Designing a nanobody against a bacterial DUF4258 domain-containing protein

Target, a DUF4258 domain-containing protein from bacteria: MKIIRDCFGRSIRLTDERMAHILQHPEMIDMEAEIDRVLQSPSEVRLSRSDQSVQLFYEYYAKTRVGGKWLSVVVKYANDDGFVVTAYLTDRLKPGECIWPKK

Starting nanobody, numbered sequentially along the chain: QVQLQESGGGLVQAGGSLRLSCAASGSLASVTVAGWYRQAPGKQREFVAISIRENLNYAGSVKGRFTISRDNAKNTVYLQMNSLEPEDTAVYYCNVLKDGRQYWGQGTQVTVSA

A model of the two together, with the target as the first chain:
Amino acid sequence: MKIIRDCFGRSIRLTDERMAHILQHPEMIDMEAEIDRVLQSPSEVRLSRSDQSVQLFYEYYAKTRVGGKWLSVVVKYANDDGFVVTAYLTDRLKPGECIWPKK
Amino acid sequence: QVQLQESGGGLVQAGGSLRLSCAASGSLASVTVAGWYRQAPGKQREFVAISIRENLNYAGSVKGRFTISRDNAKNTVYLQMNSLEPEDTAVYYCNVLKDGRQYWGQGTQVTVSA
């Protein structure tokens, strides 16, 4: 397990079991370092519309195994602590209130 | 930090068997995730087999033919490969996860001739 400080200064847990599940997707095998970077310095963070305890961290990467894609890292929070639920590459950001960058 | 060294690759005829070994620095007892990946010429590295604690999972193309295991006394992860086919030709990589980081070996070549 590792702990990452997110862009808000919160502690995010990433377990080896969650990482293993993420890495079973072939396009994610080379994205380990990018998960850390997106949590620390995302382009954008959005609240999930379906679960207010969930936030999605986004950063665009021009060169992935599947071309230019957004990396989405899904985090669930309780107070100031959270854990990574999953991560995936996508063409589209999910709708939701943007909370980063701060306005 | 974990160092991994694969061995056991080579040339084998279709229908044959090989056992790959991956020697790890330090104890594997604290490592809950270990796996094998492969990369054929001109293709991307792909998942072959993974052990998450006691749970084993395999790529569909190798299920029933390949078996991942480990020996904690020898600090070694194994891939037993049976009923080999030419399509199994690739460089095979050992992988472990520790503290949210991947560690890879340098790979061992497996060549399956018709």

All structures and changes in binding described here were predicted by computer, and none was measured in an experiment.

1. The first round logged R53→K in the binder's CDR2. Predicted affinity for the target was about the same. R53 had formed a salt bridge with target E17, whereas lysine only grazed that residue. Keeping a positive charge nearby may have been enough, even without a close ion pair. The starting sequence remained the working design.

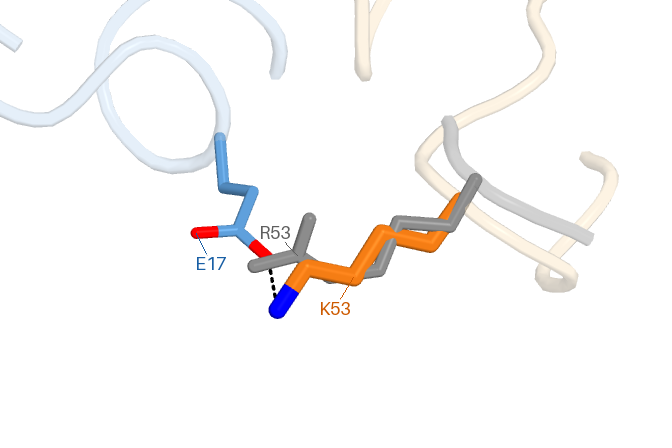
R53→K beside target E17, with the old side chain in gray, the new one in orange and the target in blue. Here and below, any dashes link polar atoms that lie close in one sampled model; only those that persist from model to model count as bonds in the text.

2. The thing to know about G100→L, in CDR3, is that it greatly weakened the predicted interaction. The backbone of G100 had hydrogen-bonded to target K2 and D16, and with leucine the binder could not be placed reliably. Glycine has no side chain, which probably let the loop lie closer to the target than leucine could. G100 stayed.

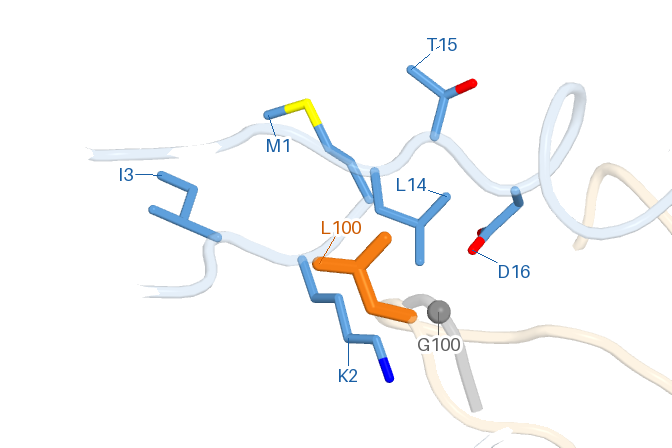
G100→L laid onto the earlier design's pose, near target K2, L14, T15 and D16.

3. The swap was Q102→E in CDR3, and the binder's modelled hold became far looser. Q102 had rested against target L23 and E32, with hydrogen bonds to E32 and the backbone of I29. The variant had no dependable pose. Glutamate is shaped much like glutamine, so the likely problems were the loss of a hydrogen-bond donor and a negative charge facing target E32. The swap was dropped.

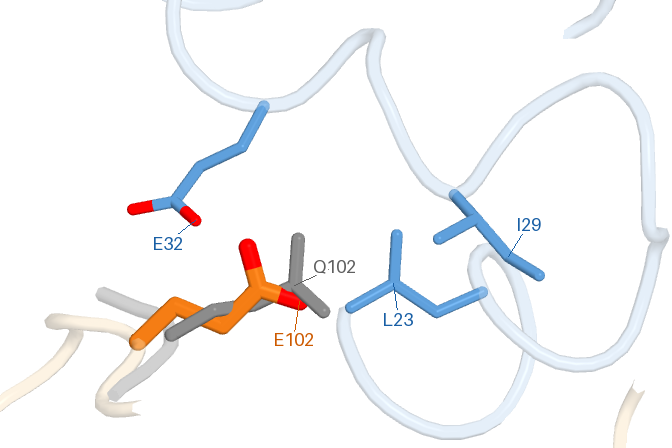
Q102→E laid onto the earlier design's pose, with target L23, I29 and E32.

4. This round logged A29→S in CDR1 and E54→T in CDR2. Computed affinity was essentially maintained. Neither binder position made steady contact with the target before or after, which plausibly explains why even removing a charge mattered so little. Neither swap was carried forward.

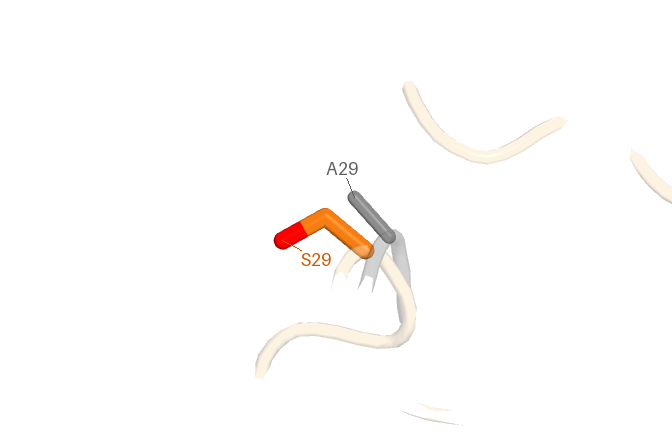
A29→S, with no target residue close enough to be drawn.

5. What to know about I50→T in CDR2, paired with G100→E, is that together they weakened the predicted interaction. Binder I50 had packed against target A20, and the G100 backbone had bonded to target K2 and D16. No trustworthy pose emerged for the variant. Threonine offers less nonpolar surface, and glutamate may have brought both bulk and like charge up to D16, but the two effects could not be separated. Both swaps were left behind.

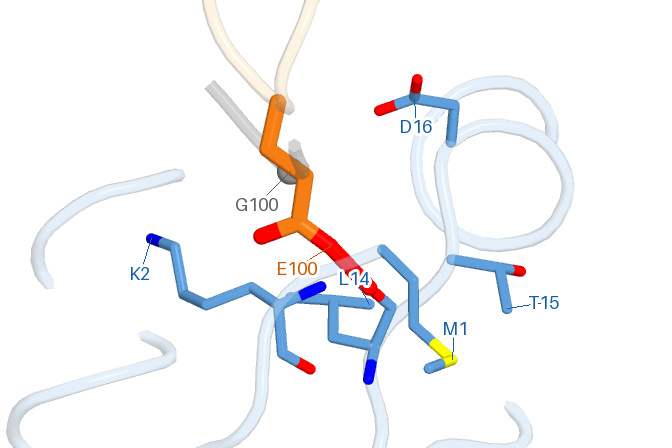
G100→E near target M1, K2, L14, T15 and D16.

6. The change was I50→M alone, and the expected hold on the target was much looser. Isoleucine had sat against target A20, while the methionine variant found no clear placement. Both residues are hydrophobic, so shape may have mattered, with compact, branched isoleucine fitting where a longer, more flexible chain did not. The working design kept I50.

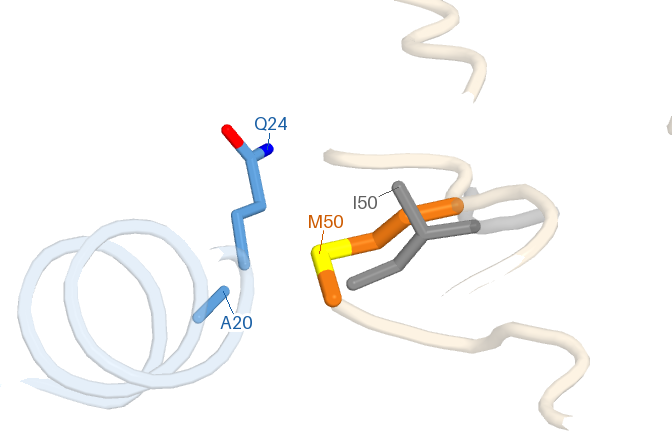
I50→M with target A20 and Q24.

7. This round logged A29→S by itself. Predicted affinity stayed roughly level. Neither alanine nor serine at this CDR1 position touched the target consistently, so the added hydroxyl had no evident partner there. The result agreed with round 4, and the working design was unchanged.

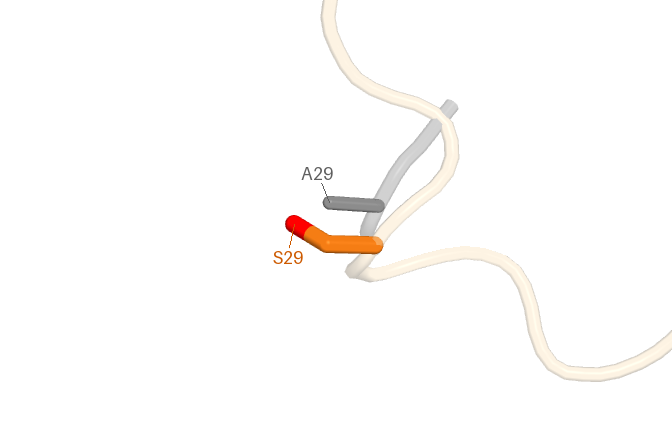
A29→S in close-up, with no target residue near enough to show.

8. The point about L97→Y and D99→Y, made together in CDR3, is that they strengthened the predicted interaction. Y97 covered the same target residues as leucine had: D16, M19, A20 and L23. D99 had made a backbone hydrogen bond to target D16, whereas Y99 only brushed M1, K2 and D16. Elsewhere, binder T32 gained a hydrogen bond to target E17, binder V33 packed against that same residue, and binder I50 reached target Q24. Binder Q102 lost its bond to the backbone of target I29. A broad ring may have suited the helical surface, and removing an acid near D16 may have eased repulsion, but neither swap was tested alone. Both entered the working design.

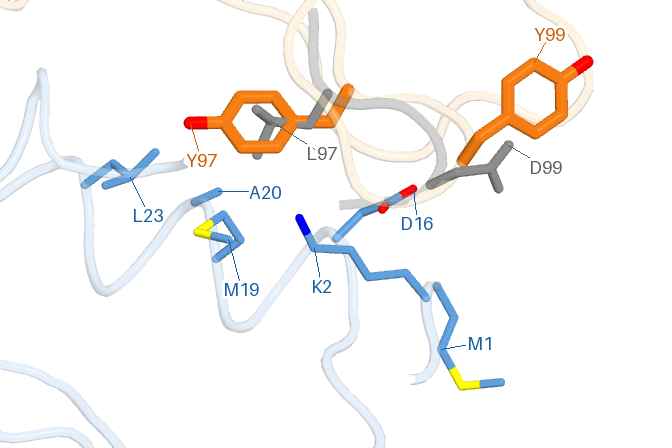
L97→Y and D99→Y with target M1, K2, D16, M19, A20 and L23.

9. The swaps were I52→L in CDR2 and G100→S, and the modelled hold was looser. I52 had lain against target E17, A20 and H21, while leucine touched D16 and E17. S100 packed against target K2 but lacked glycine's backbone bonds to K2 and D16. Other binder residues adjusted: T32 switched its hydrogen bond from target E17 to D16, Y37 bonded to the backbone of target L23, and I50 gained contact with target A20 as Y97 lost it. The new contacts apparently did not repay the losses, and the pair was discarded.

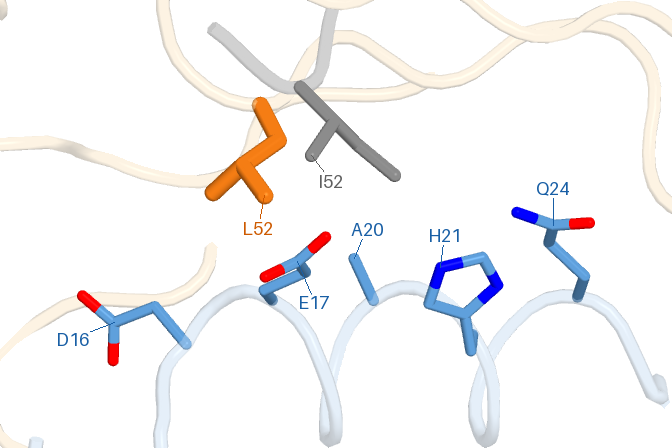
I52→L among target D16, E17, A20, H21 and Q24.

10. This round logged I50→W and Y97→R. Computed affinity fell sharply. In the working design, I50 touched target Q24 and Y97 covered target D16, M19, A20 and L23. The variant could not be positioned with confidence. Tryptophan may have been too large, or arginine poorly matched to a mostly nonpolar patch, or both. Neither was kept.

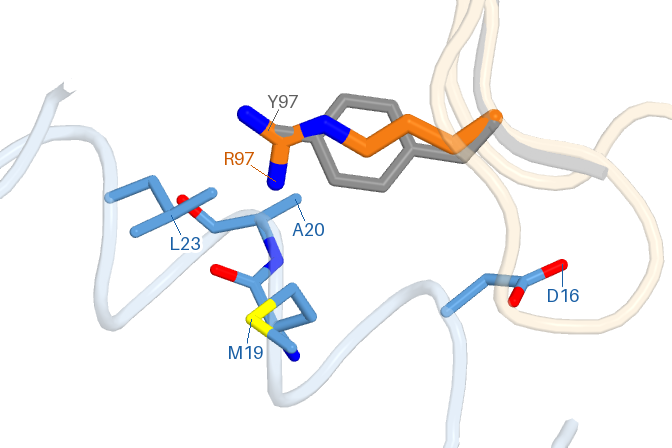
Y97→R laid onto the earlier design's pose, with target D16, M19, A20 and L23.

11. The thing to know about T32→L in CDR1, combined with I52→L, is that the pair severely weakened the predicted interaction. Binder T32 had hydrogen-bonded to target E17, and binder I52 had packed against target E17, A20 and H21. No reliable pose remained to inspect. A leucine side chain cannot make threonine's hydrogen bond, but I52→L had also been part of the setback in round 9, so either could have contributed. The working design stood.

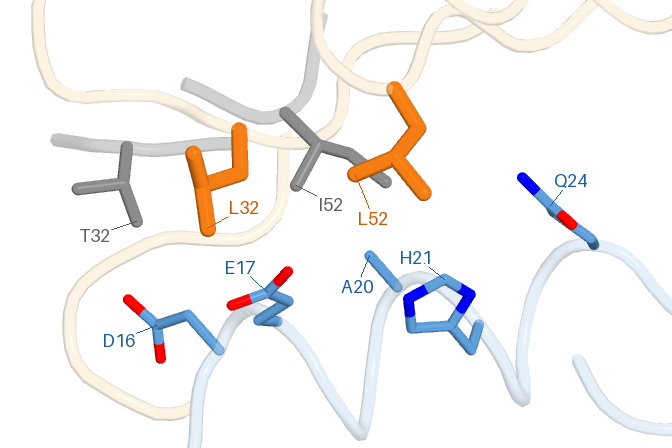
I52→L and T32→L with target D16, E17, A20, H21 and Q24.

12. The changes were A29→T and Q102→A, and the predicted hold became tighter. Binder position 29 still had no steady target contact. A102 kept the backbone hydrogen bond to target E32 but gave up glutamine's side-chain bond to it, along with the packing against L23 and E32. Framework residue Y37 now packed against target L23 and bonded to its backbone. The binder lost the bond from T32 to target E17, the packing of V33 against target A20, and the backbone bond from R45 to target R65. The smaller residue at 102 may have let Y37 approach, although a contribution from A29→T could not be excluded. Both swaps were carried forward.

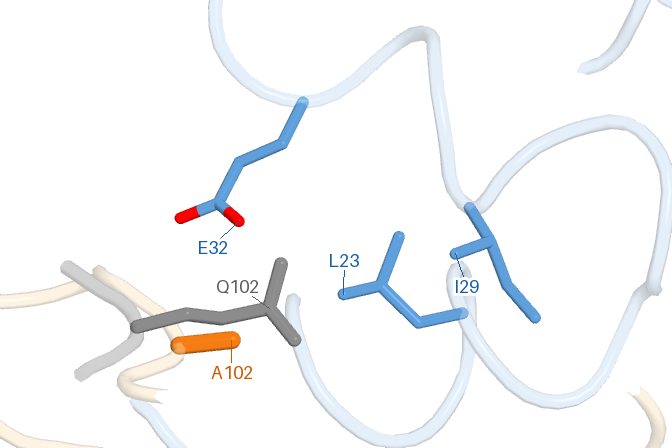
Q102→A with target L23, I29 and E32.

13. This round logged Y97→R and K98→T in CDR3. Expected affinity worsened. R97 still touched target D16 and formed a salt bridge with target E32, but it gave up tyrosine's contacts with M19, A20 and L23. Binder position 98 only skimmed D16 in either form. Binder Y37 lost its contacts with target L23 and I29, while binder V33 and I52 picked up target A20 and binder R45 regained its bond to target R65. The salt bridge seemed a poor trade for the nonpolar packing, though K98→T may have shared the blame. Both were dropped.

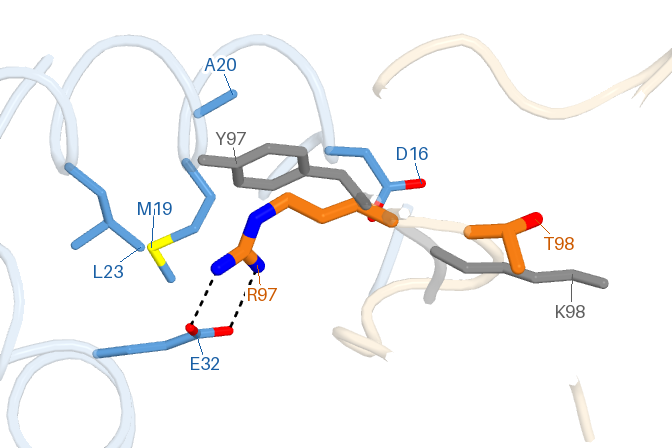
Y97→R and K98→T with target D16, M19, A20, L23 and E32.

14. What matters about R53→I with G100→S is that they weakened the computed interaction by a wide margin. R53 had paired with target E17, and G100 had bonded to target K2 and D16. The variant had no convincing placement. Unlike the lysine of round 1, isoleucine removed the positive charge, and serine may again have disturbed the loop's backbone bonds. The working design retained R53 and G100.

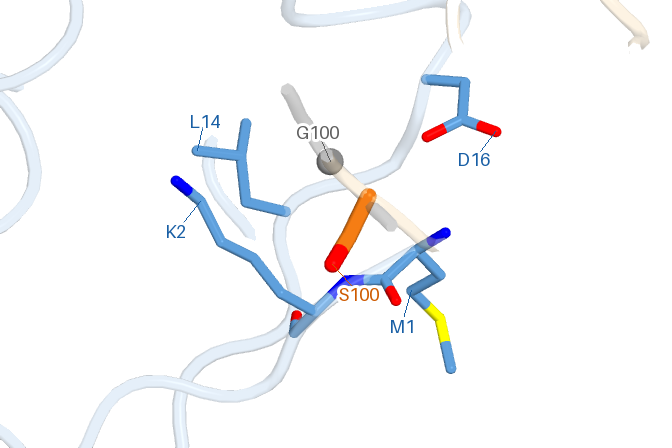
G100→S laid onto the earlier design's pose, near target M1, K2, L14 and D16.

15. The swaps were Y99→N and G100→V, and the modelled hold was far looser. Y99 had made only glancing contact with target M1, K2 and D16, while G100 supplied backbone bonds to K2 and D16. The new pose was too uncertain to read. Valine branches next to the backbone and resists many conformations open to glycine, making it the likelier cause, though this round did not isolate it. Neither swap was adopted.

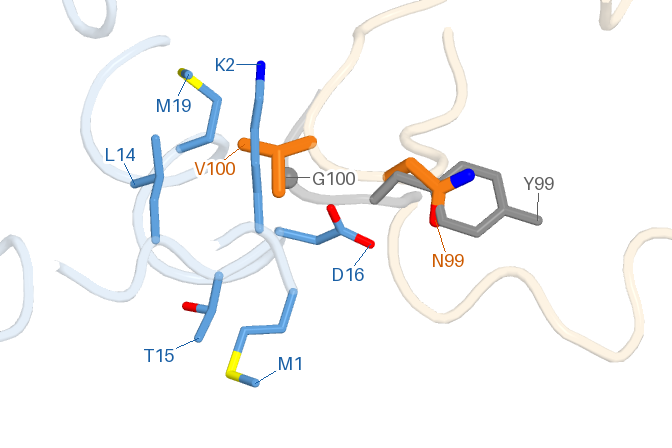
G100→V and Y99→N near target M1, K2, L14, T15, D16 and M19.

16. This round logged Y97→T and G100→D. Predicted affinity dropped steeply, and the binder had no well-defined position on the target. Threonine was probably too short to span target D16, M19, A20 and L23 as tyrosine had. Aspartate put an acidic side chain where glycine had bonded to target K2 and D16, inviting crowding and repulsion from D16. The pair was set aside.

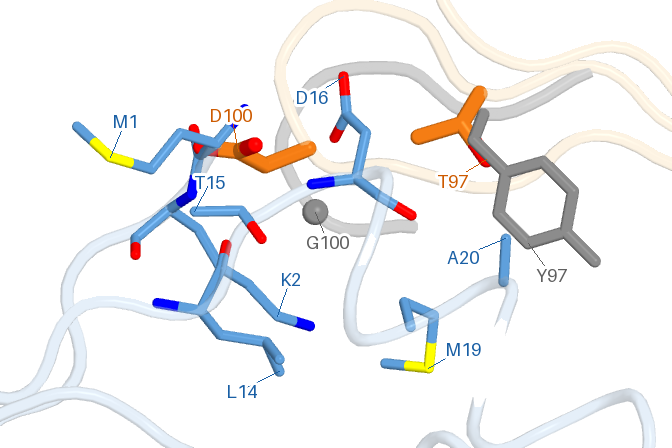
G100→D and Y97→T laid onto the earlier design's pose, near target K2, D16, M19 and A20.

17. The thing to know about A102→T is that it greatly weakened the predicted interaction. Threonine preserved the backbone bond to target E32 and added a side-chain hydrogen bond to it, while binder I50 gained contact with target A20. These contacts did not explain the loss, a reminder that an added hydrogen bond need not improve a design. A102 stayed.

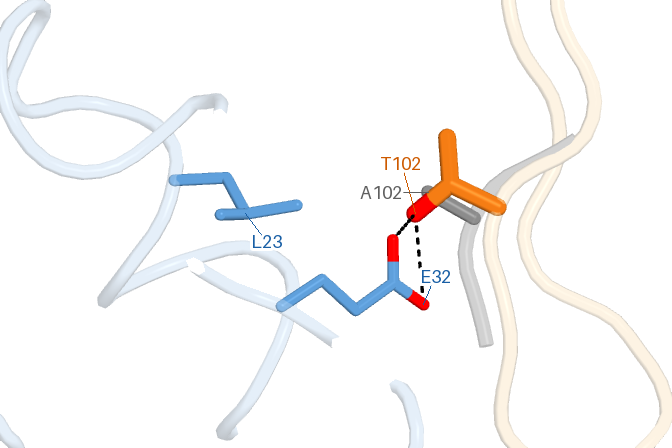
A102→T with target L23 and E32.

18. The change was L28→I in CDR1, and the computed hold became tighter. Neither side chain made steady contact with the target, but binder I52 gained packing against target A20. An indirect effect on loop shape was possible, although the contacts did not establish one. I28 joined the working design.

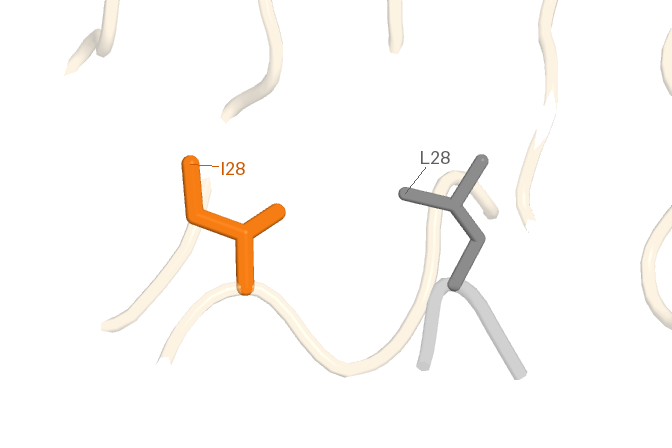
L28→I, with the old binder laid onto the new pose and no target residue close enough to be drawn.

19. This round logged R53→K and G100→W. Expected affinity was much worse. The working design had a salt bridge from R53 to target E17 and backbone bonds from G100 to target K2 and D16, but the variant could not be placed with any certainty. Lysine alone had been tolerated in the starting sequence, so suspicion fell mainly on the bulky tryptophan. Neither swap was kept.

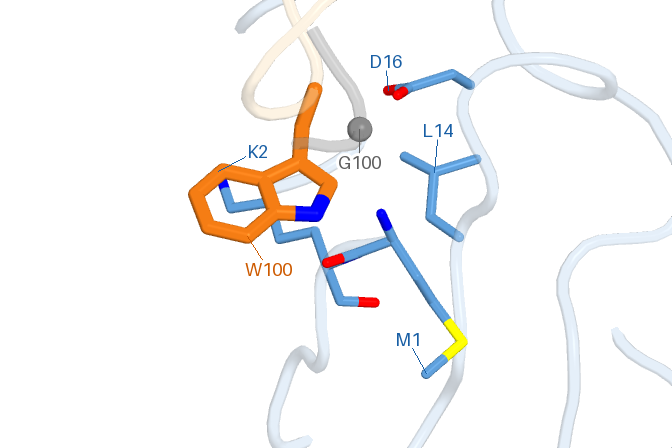
G100→W near target M1, K2, L14 and D16.

The best design overall was the working design from round 18, carrying L28→I, A29→T, L97→Y, D99→Y and Q102→A. Its predicted binding was far better than that of the start, and its interface was modelled with confidence.

Final nanobody: QVQLQESGGGLVQAGGSLRLSCAASGSITSVTVAGWYRQAPGKQREFVAISIRENLNYAGSVKGRFTISRDNAKNTVYLQMNSLEPEDTAVYYCNVYKYGRAYWGQGTQVTVSA

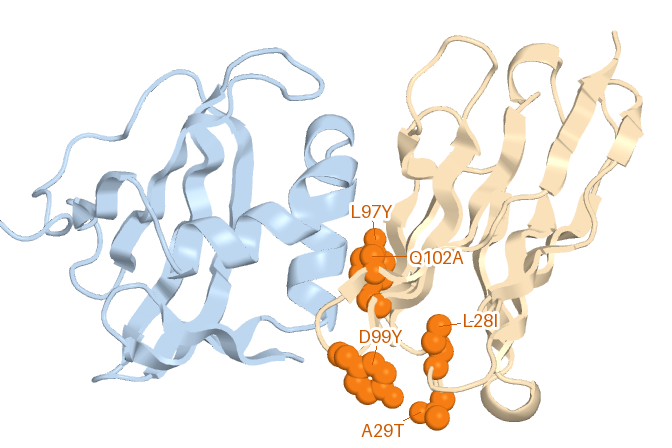
The whole final complex, with the target in pale blue, the binder in pale orange and the side chains that differ from the start as orange spheres.

The predictions favored a binder whose CDR3 met this target through backbone hydrogen bonds and a broad packing side chain. In the final model, Y97 covered target D16, M19, A20 and L23. The backbone of Y99 bonded to target D16, that of G100 to target K2 and D16, and that of A102 to target E32. Glycine at 100 was the most consistent preference, since every variant replacing it fared worse, although only leucine was tested alone. Tyrosines at 97 and 99 and a small alanine at 102 belonged to the favored combination, but each arrived in a paired swap.

In CDR2, the predictions favored isoleucine at 50, though it had no steady contact in the final model, and isoleucine at 52, against target E17, A20 and H21. Either arginine or lysine appeared to suit position 53, opposite target E17. Several unvaried binder residues completed the interface: V33 against target D16 and E17, F47 and N57 at target Q24, Y37 at target L23 and I29, W104 at target I29, and Q44 and R45 at target R65. Away from these contacts, isoleucine was preferred to leucine at binder position 28.

The predictions argued against adding a side chain at 100, against methionine at 50, and against glutamate or threonine at 102. With less certainty, because they appeared only in pairs, they also disfavored arginine or threonine at 97, threonine or tryptophan at 50, leucine at 32 or 52, and loss of the positive charge at 53.